# Mutations at a nanobody interface with Fusarium EthD

The surface covered by the binder ran along a helical stretch of the target, through a loop and onto a strand, with hydrophobic side chains lying among charged ones. The target was the ethyl tert-butyl ether degradation protein EthD from Fusarium, and the binder was a nanobody (VHH). All structures and binding effects were computed rather than measured, and may be mistaken.

Target sequence: MSHQAFVLYPSGPSFDMDYYLKKHMPFVSAKFGPLGLKSWKIISFEEGAPFQVQATLEWDSIEAIDKAVASEAGKEVFGDVPNFYSEQPVLLKGPVVGAETISSS

Starting nanobody sequence: QVQLQESGGGLEQPGGSLRLSCATSGVISSFYGVGWYRQAPGKQRELVATFAGDTRTRYADFVEGRFTISRDNAKNTVYLQMNGLRPEDTAVYYCHALEMDPSRFRLVQYWGQGTQVTVSS

The two are predicted to dock like this:
């Protein structure tokens, strides 16, 4: 069963995408990979959206997400947020309850 | 609700020293991060020094060993010892704390009101 976490950054405050992609996300991979993080991707939303950036993170389980967030690694990862974003991000998590790959060709 | 109150700013000469304090209403060991940022006129807020978790410290490159962050968990207070002050260190210095509310899966940042540090040119 696939489980996902999301980190959404509200629009308005400046967001340092270069630091995020070159420093923060590689750090997340190193810290959370051993704890059950399987993959991530970053979406940059269109101007005018209520959120400007989203990280989508695939995990082994909800329990893995909870343990990683509560660990010293989690403190280090989330302690890095002010280096690229000054306001409060929105965090979400949950199981994937449906999916399909549509063959179009 | 976490409240942060900075003190210890003031006017100094180049090469001088100041010690900033940040009294917190929260338990420092429970924060995901706690530390100091600064903002000079016309510039963006930038990291000075922070604790990330219990054991990691981070310093901005411009600190160059001149500043030291410390904390007193019993007093719920974070300090910034600033030595070798330069005119470019002139800024408002903000205390920052980061906590996780696990019951709501919510990351929350808190900022103090700031304390002015002015280093004469």
């Amino acid at each position: 069963m696939s489980h996902q976490a999301f980190v959404l950054y509200p629009s308005g405050p400046s967001f340092d995408m270069d630091y995020y992609l070159k420093k923060h996300m590689p750090f997340v991979s190193a810290k959370f990979g051993p704890l059950g993080l399987k993959s991530w991707k970053i979406i940059s939303f269109e101007e005018g959206a209520p959120f400007q950036v989203q990280a989508t993170l695939e995990w082994d389980s909800i329990e893995a997400i909870d343990k990683a967030v509560a660990s010293e690694a989690g403190k280090e990862v989330f302690g890095d947020v002010p280096n690229f974003y000054s306001e409060q991000p929105v965090l979400l998590k949950g199981p994937v309850v449906g999916a399909e790959t549509i063959s179009s060709s | 609700q976490v409240q942060l109150q900075e003190s210890g700013g003031g006017l100094e000469q180049p090469g001088g020293s100041l010690r900033l304090s940040c009294a917190t209403s929260g338990v420092i060991s429970s924060f995901y991060g706690v530390g100091w940022y600064r903002q000079a006129p016309g510039k963006q807020r930038e990291l000075v020094a922070t604790f990330a978790g219990d054991t990691r410290t981070r310093y901005a490159d411009f600190v160059e060993g001149r500043f030291t962050i410390s904390r007193d968990n019993a007093k719920n207070t974070v300090y910034l010892q600033m030595n070798g002050l330069r005119p470019e260190d002139t800024a408002v210095y903000y205390c920052h704390a980061l906590e996780m509310d696990p019951s709501r899966f919510r990351l929350v940042q808190y900022w103090g009101q700031g304390t002015q540090v002015t280093v004469s040119s």

Residues were numbered sequentially along each chain, not by an antibody scheme. At each step, a script made mutations in the best nanobody so far, called the working design.

## The CDR3 contact with the strand and the flanking CDRs

Step 1 introduced D54F/R58K/F105Y. In CDR2, D54 and R58 had formed salt bridges with target K75 and D80, respectively, while F105 in CDR3 had rested against target I65, L91, L92 and K93. The prediction was that these mutations may render the binder far less potent at binding than the working design. No reliable pose emerged, so the effects of altering the salt bridges and adding a hydroxyl could not be traced.

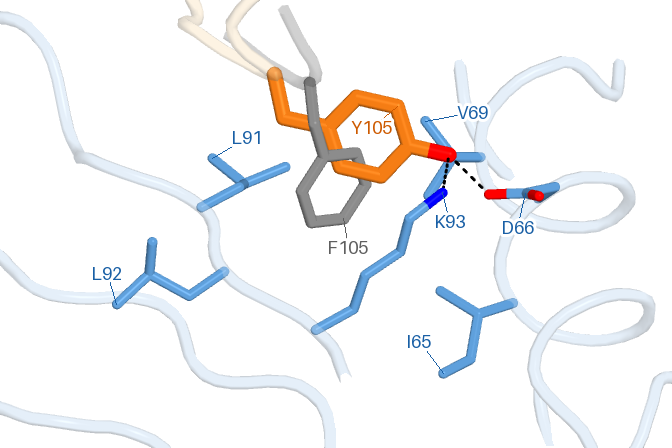
Binder F105Y near target I65, V69, L91 and K93, with the old side chain gray, the new one orange and target residues blue. Here and below, any dashes link polar atoms that lie close in one sampled model; the text follows the consensus of the predictions, so the two can differ.

Step 2 combined F31Y/Y32I/F105L. Besides shrinking the ring at the strand, it changed binder F31, which had no steady contact, and Y32, which had hydrogen-bonded to the target V69 backbone and touched target G74, K75 and F78. In summary, the prediction was a large setback. The variant could not be placed with confidence, and the loss of aromatic surface was only a possible cause.

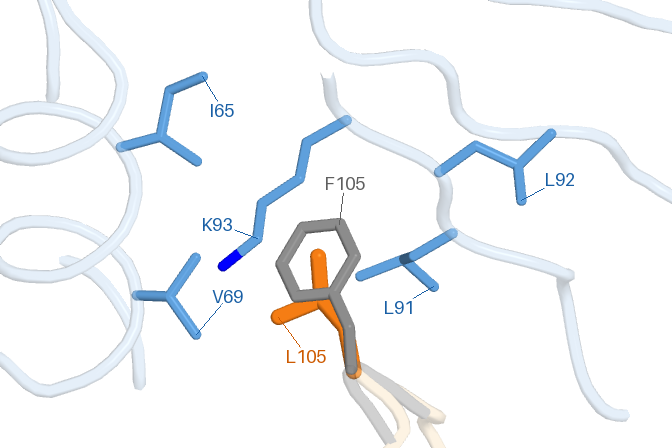
Binder F105L beside target I65, V69, L91, L92 and K93.

Step 3 made Y32H/R58Y/L98F. Binder Y32 and L98 had both touched target F78, with L98 also meeting target G79, and binder R58 had bonded to target Y19 and D80. The set was evaluated for its effect on binding, and the computed call was strongly unfavorable. Without a dependable pose, the contacts offered no explanation.

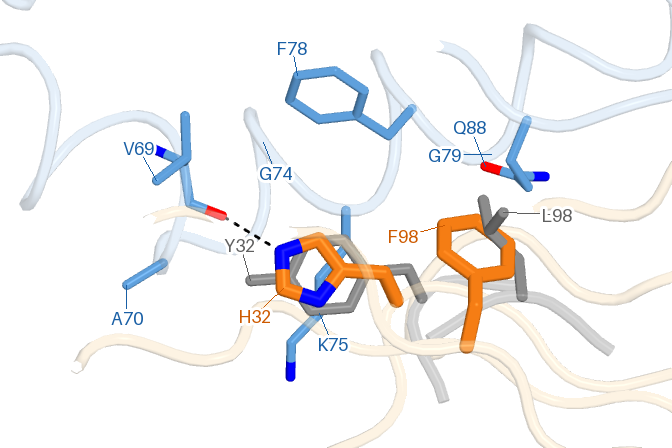
Binder Y32H/L98F among target V69, G74, K75, F78 and G79.

Step 4 paired R58K/F105M, replacing the arginine at target Y19 and D80 and the ring across the target strand. The predicted verdict was detrimental. Binder K58 touched target N83 instead, M105 met target V69, L91 and K93, and the salt bridge from binder D54 to target K75 disappeared. Methionine no longer reached target I65 or L92 and may have filled the site less well, although its effect was not isolated.

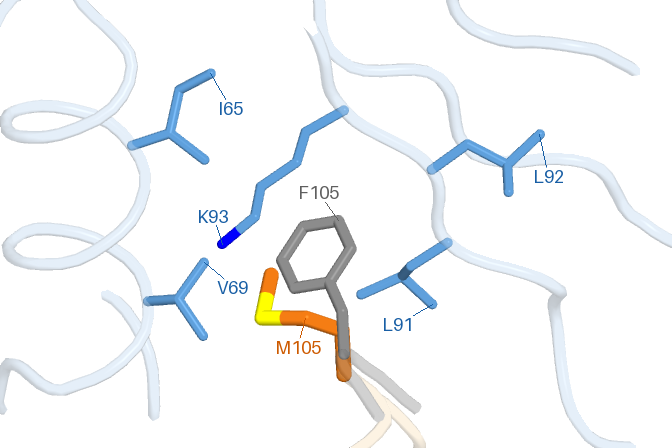
Binder F105M with target I65, V69, L91, L92 and K93.

## CDR1 and CDR3 around target F78

Step 5 tested Y32G alone, removing the side chain that had bonded to the target V69 backbone and lain against target G74, K75 and F78. Modelling suggested that this may leave the binder about as potent as the working design. Binder G32 only grazed target K75, but binder F105 gained target V69, and binder Q109 gained target P82 and a backbone hydrogen bond to target Q88. These adjustments may have offset the lost contacts.

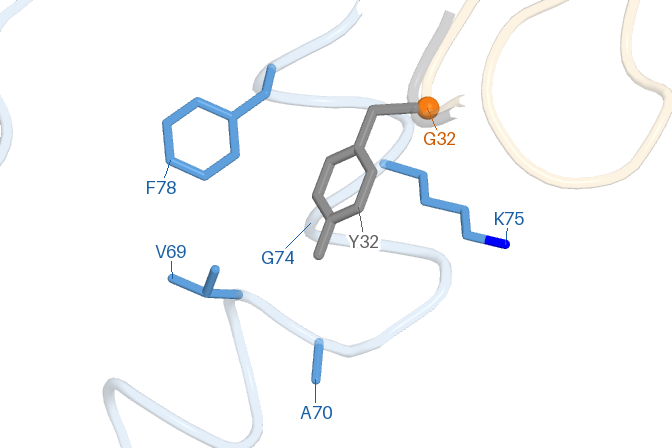
Binder Y32G near target V69, G74, K75 and F78.

Step 6 introduced Y32F/M100F. Binder Y32 had supplied the hydrogen bond to target V69, and binder M100 had touched target V69, F78 and L91. The computed result amounted to a neutral change. Binder F32 met target V69, G74 and K75 without the hydrogen bond, while F100 retained target V69 and L91. Nonpolar contact apparently sufficed, even though neither ring engaged target F78.

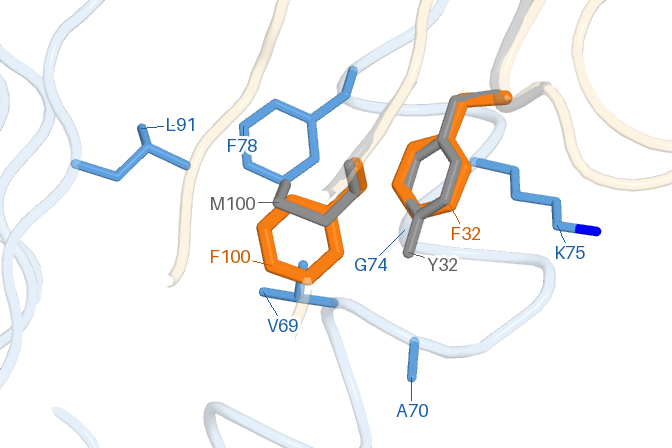
Binder Y32F/M100F beside target V69, G74, K75, F78 and L91.

Step 7 shortened CDR3 side chains with F105L/L107V. Binder F105 had covered target I65 and the strand, and L107 had contacted target F78, P89 and L91. On evaluation, the predicted effect on binding was strongly unfavorable. No trustworthy pose was found, but the smaller residues plausibly left this hydrophobic patch underfilled.

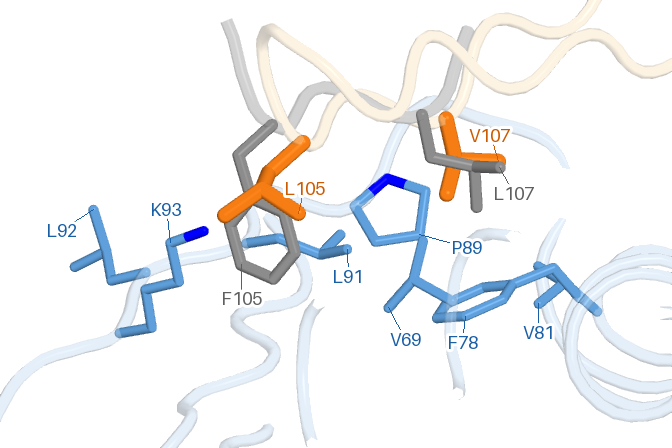
Binder F105L/L107V near target F78, P89, L91, L92 and K93.

Step 8 made L98E/F105K, where the leucine had touched target F78 and G79 and the phenylalanine had spanned target I65 and L91 to K93. The modelled verdict was severely detrimental. The binding arrangement remained unresolved. Burying charges against largely nonpolar surface carries a desolvation cost, which may have applied at either position.

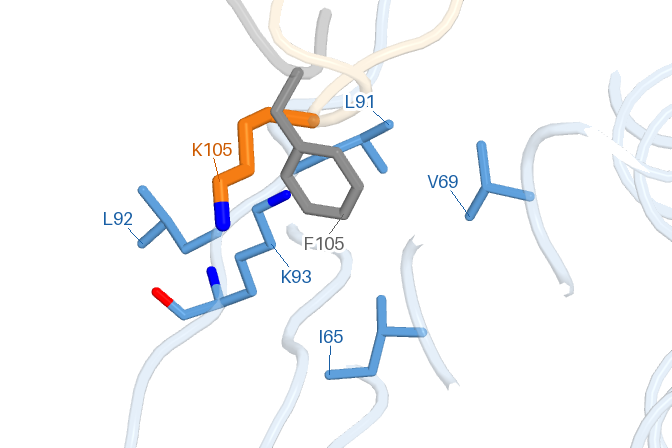
Binder F105K, with the variant laid onto the earlier design's pose, near target I65, V69, L91 and K93.

Step 9 combined F31D/M100I. Binder F31 had lacked a steady partner, whereas M100 had lain against target V69, F78 and L91. The pair was predicted to leave binding potency roughly unchanged. Binder D31 brushed target K75, and I100 met target K75 and F78. Binder Y32 lost contacts while binder P102 reached target V69 and A70, suggesting an even trade. The starting sequence remained the working design.

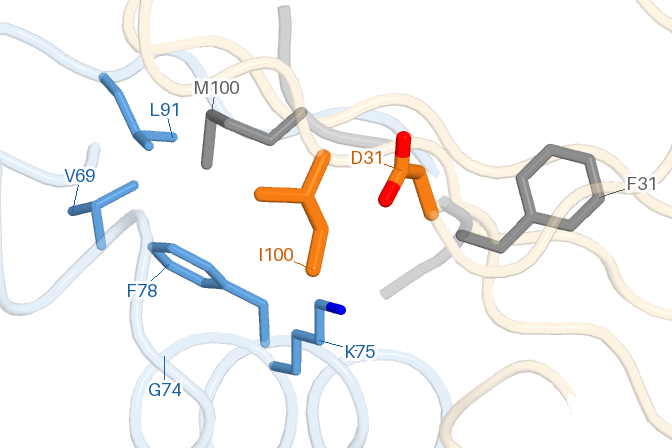
Binder F31D/M100I among target V69, K75, F78 and L91.

## The target loop and the CDR2 edge

Step 10 introduced A52S/Q109F. Binder A52 had only skimmed target E72, K75, E76 and G79, and binder Q109 had hydrogen-bonded to the target E87 backbone. In summary, the prediction was an improvement, and the variant became the working design. Binder S52 contacted target G79, while F109 lay along target E87, Q88 and P89 with a backbone hydrogen bond to Q88. Binder R56 also gained a salt bridge with target D80. Broader coverage of the loop was a likely contributor, though neither mutation was tested alone.

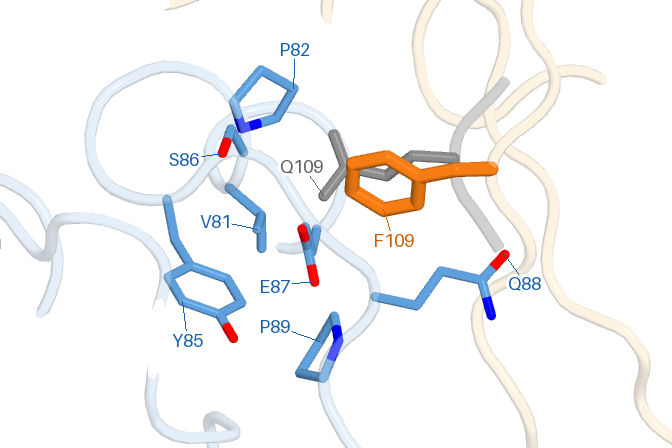
Binder Q109F beside target S86, E87, Q88 and P89.

Step 11 made Y32N/R56K/L98F. Binder Y32 had engaged target V69, G74, K75 and F78, binder R56 target F27 and D80, and binder L98 target P82. Evaluated against the new working design, the set received an unfavorable prediction. Binder N32 made only glancing contacts and K56 had no steady partner, although F98 reached target F78, G79 and P82. Hydrogen bonds from CDR2 to target E72 and Y19 also disappeared, so the combined losses may have outweighed the added ring.

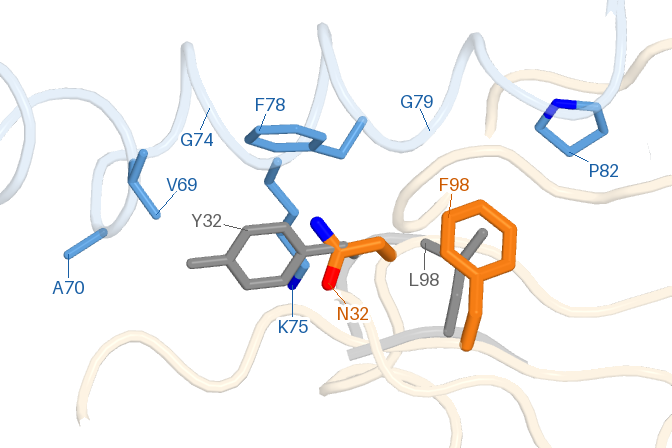
Binder Y32N/L98F near target G74, K75, F78, G79 and P82.

Step 12 applied S52A/R56I/V108I. Binder S52 had touched target G79, R56 had met target F27 and paired with target D80, and V108 had grazed target Q88. The computed verdict was beneficial, and all three mutations were carried forward. The restored A52 contacted target E76 and G79, I56 lay against target F27 and E76, and I108 remained marginal. A branched hydrophobic residue may have suited the target F27 ring, but the credit could not be divided.

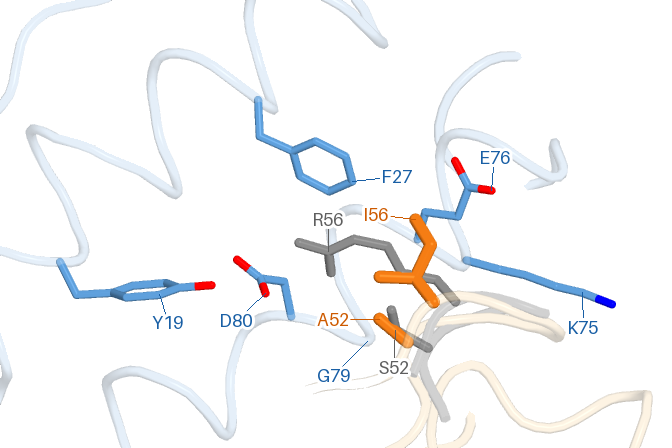
Binder S52A/R56I with target F27, E76, G79 and D80.

Step 13 tested R58N, at an arginine that by then rested against target Y19 and N83. The calculation indicated that it may leave the binder about equally potent, and it was not kept. Binder N58 retained only target N83, implying that the long, charged side chain added little in this background.

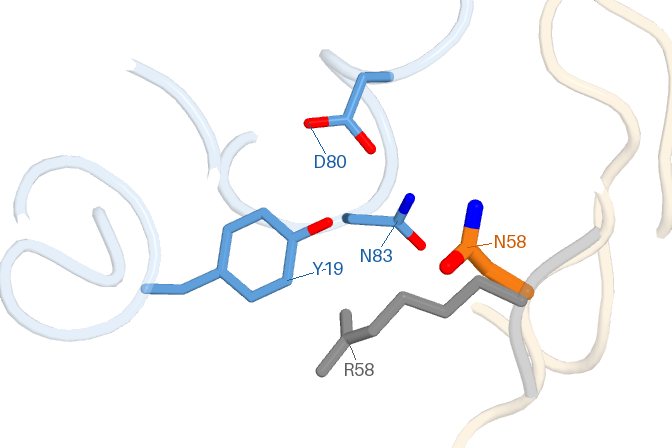
Binder R58N near target Y19, D80 and N83.

## The helical face and its borders

Step 14 introduced P102L at a CDR3 proline that had no steady target contact in the working design. The modelled result was an improvement, and the mutation was retained. Binder L102 settled against target V69 and A70. As the only mutation, it accounted for the gain, probably by extending nonpolar contact onto the helix, although removing proline may also have relaxed the loop.

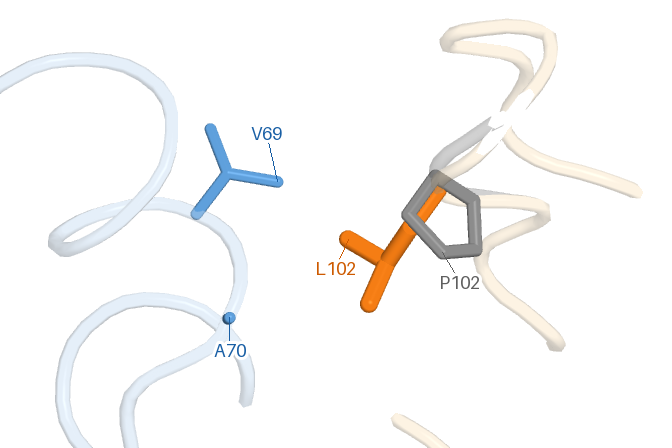
Binder P102L beside target V69 and A70.

Step 15 made F109L, replacing a ring that had stretched along target S86 to P89. Its effect on binding was evaluated, and the predicted call was neutral, so F109 stayed. Binder L109 kept target E87 and Q88 and the backbone hydrogen bond, while binder Y37 picked up target S86. A smaller hydrophobic residue seemed sufficient at this loop.

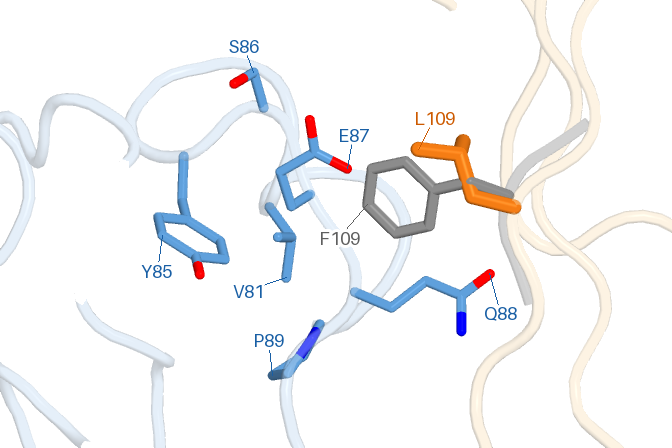
Binder F109L with target S86, E87, Q88 and P89.

Step 16 combined G53A/F105A/I108L. Binder G53 had lightly touched target E72, K75 and E76, F105 had covered target I65, V69 and L91 to K93, and I108 had brushed target Q88. The computed verdict was severely detrimental. Binder A105 scarcely reached target L91 and K93, A53 pressed against target K75 and E76, and L108 stayed peripheral. CDR2 also lost contact with target E72 and F27. Removal of the ring was the likeliest cause, though it was not isolated.

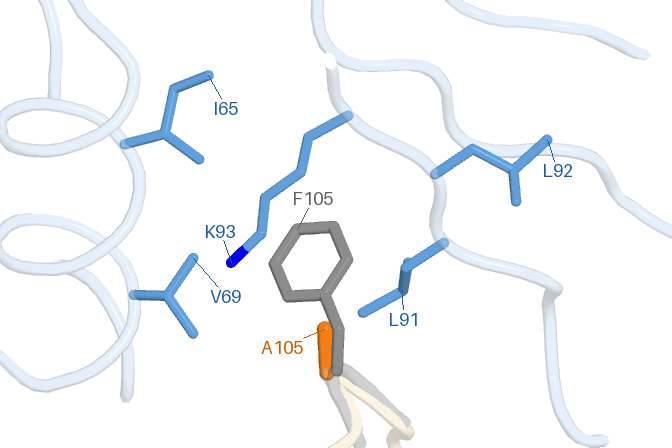
Binder F105A near target I65, V69, L91, L92 and K93.

Step 17 tested R58Y. In this working design, the arginine had a hydrogen bond to target Y19, a salt bridge with target D80 and contact with target N83. The variant was predicted to bind about as potently, and it was not adopted. Binder Y58 kept only target N83, again suggesting that the polar bonds were dispensable. The CDR2 contacts with target E72 and F27 were lost here too, without evident cost.

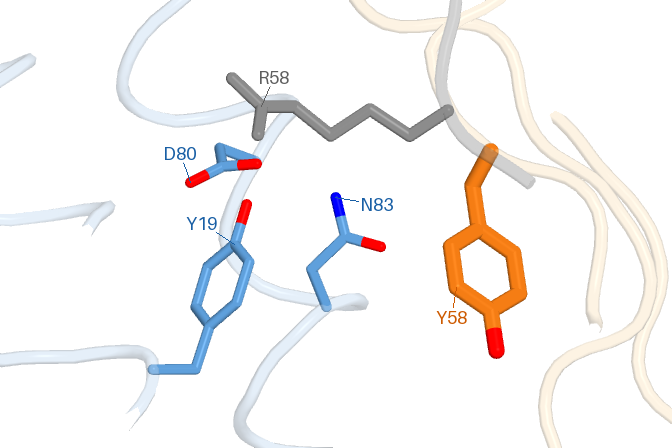
Binder R58Y beside target Y19, D80 and N83.

Step 18 introduced G33R/I56R/F109E. Binder G33 had skimmed target G79, I56 had contacted target F27 and E76, and F109 had covered target S86 to P89. In summary, the prediction was a large setback, and no convincing pose emerged. Arginine at position 56 had been tolerated earlier, so crowding at position 33 or a carboxylate near target E87 seemed more plausible causes.

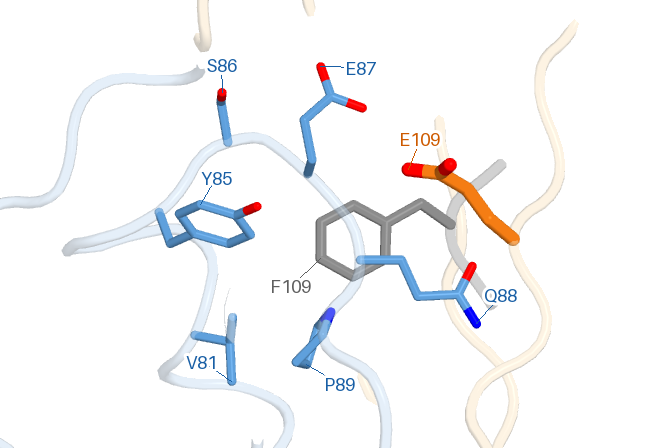
Binder F109E near target S86, E87, Q88 and P89.

## The interface as a whole

The best design was the one obtained in step 14. It carried R56I/P102L/V108I/Q109F, had a confidently modelled interface, and was predicted to be a far better binder than the start.

Final nanobody sequence: QVQLQESGGGLEQPGGSLRLSCATSGVISSFYGVGWYRQAPGKQRELVATFAGDTITRYADFVEGRFTISRDNAKNTVYLQMNGLRPEDTAVYYCHALEMDLSRFRLIFYWGQGTQVTVSS

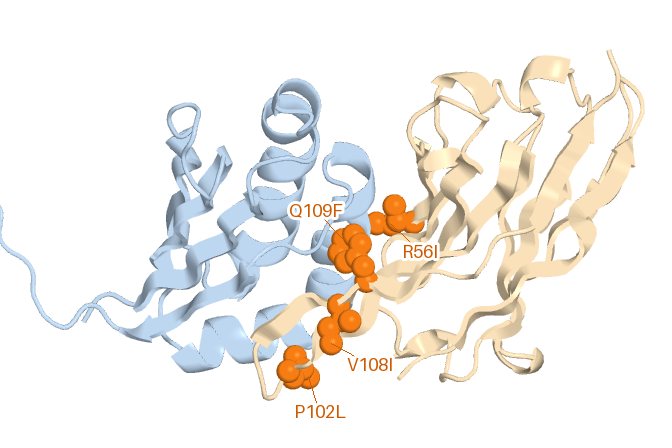
The final complex, with the target pale blue, the binder pale orange and the side chains that differ from the start as orange spheres.

The predictions favored a broad hydrophobic CDR3 surface. It included F105 over target I65, V69 and the strand, leucine at 102 against target V69 and A70, and phenylalanine or leucine at 109 along the target loop. Binder L98, M100 and L107 covered the intervening surface, with position 100 also accepting phenylalanine or isoleucine in paired mutations. Every variant lacking F105 fared worse, although each carried other mutations. In CDR2, the favored combination placed a small residue at 52 and isoleucine at 56, beside target F27 and E76.

Polar side-chain bonds appeared less important, since binder Y32 and R58 could each be replaced alone with little predicted effect. The predictions argued against shrinking F105 or making it polar, and against combinations that put charge at binder positions 33, 98, 105 or 109. They favored keeping the existing nonpolar contacts intact and extending them onto the neighboring helix and loop.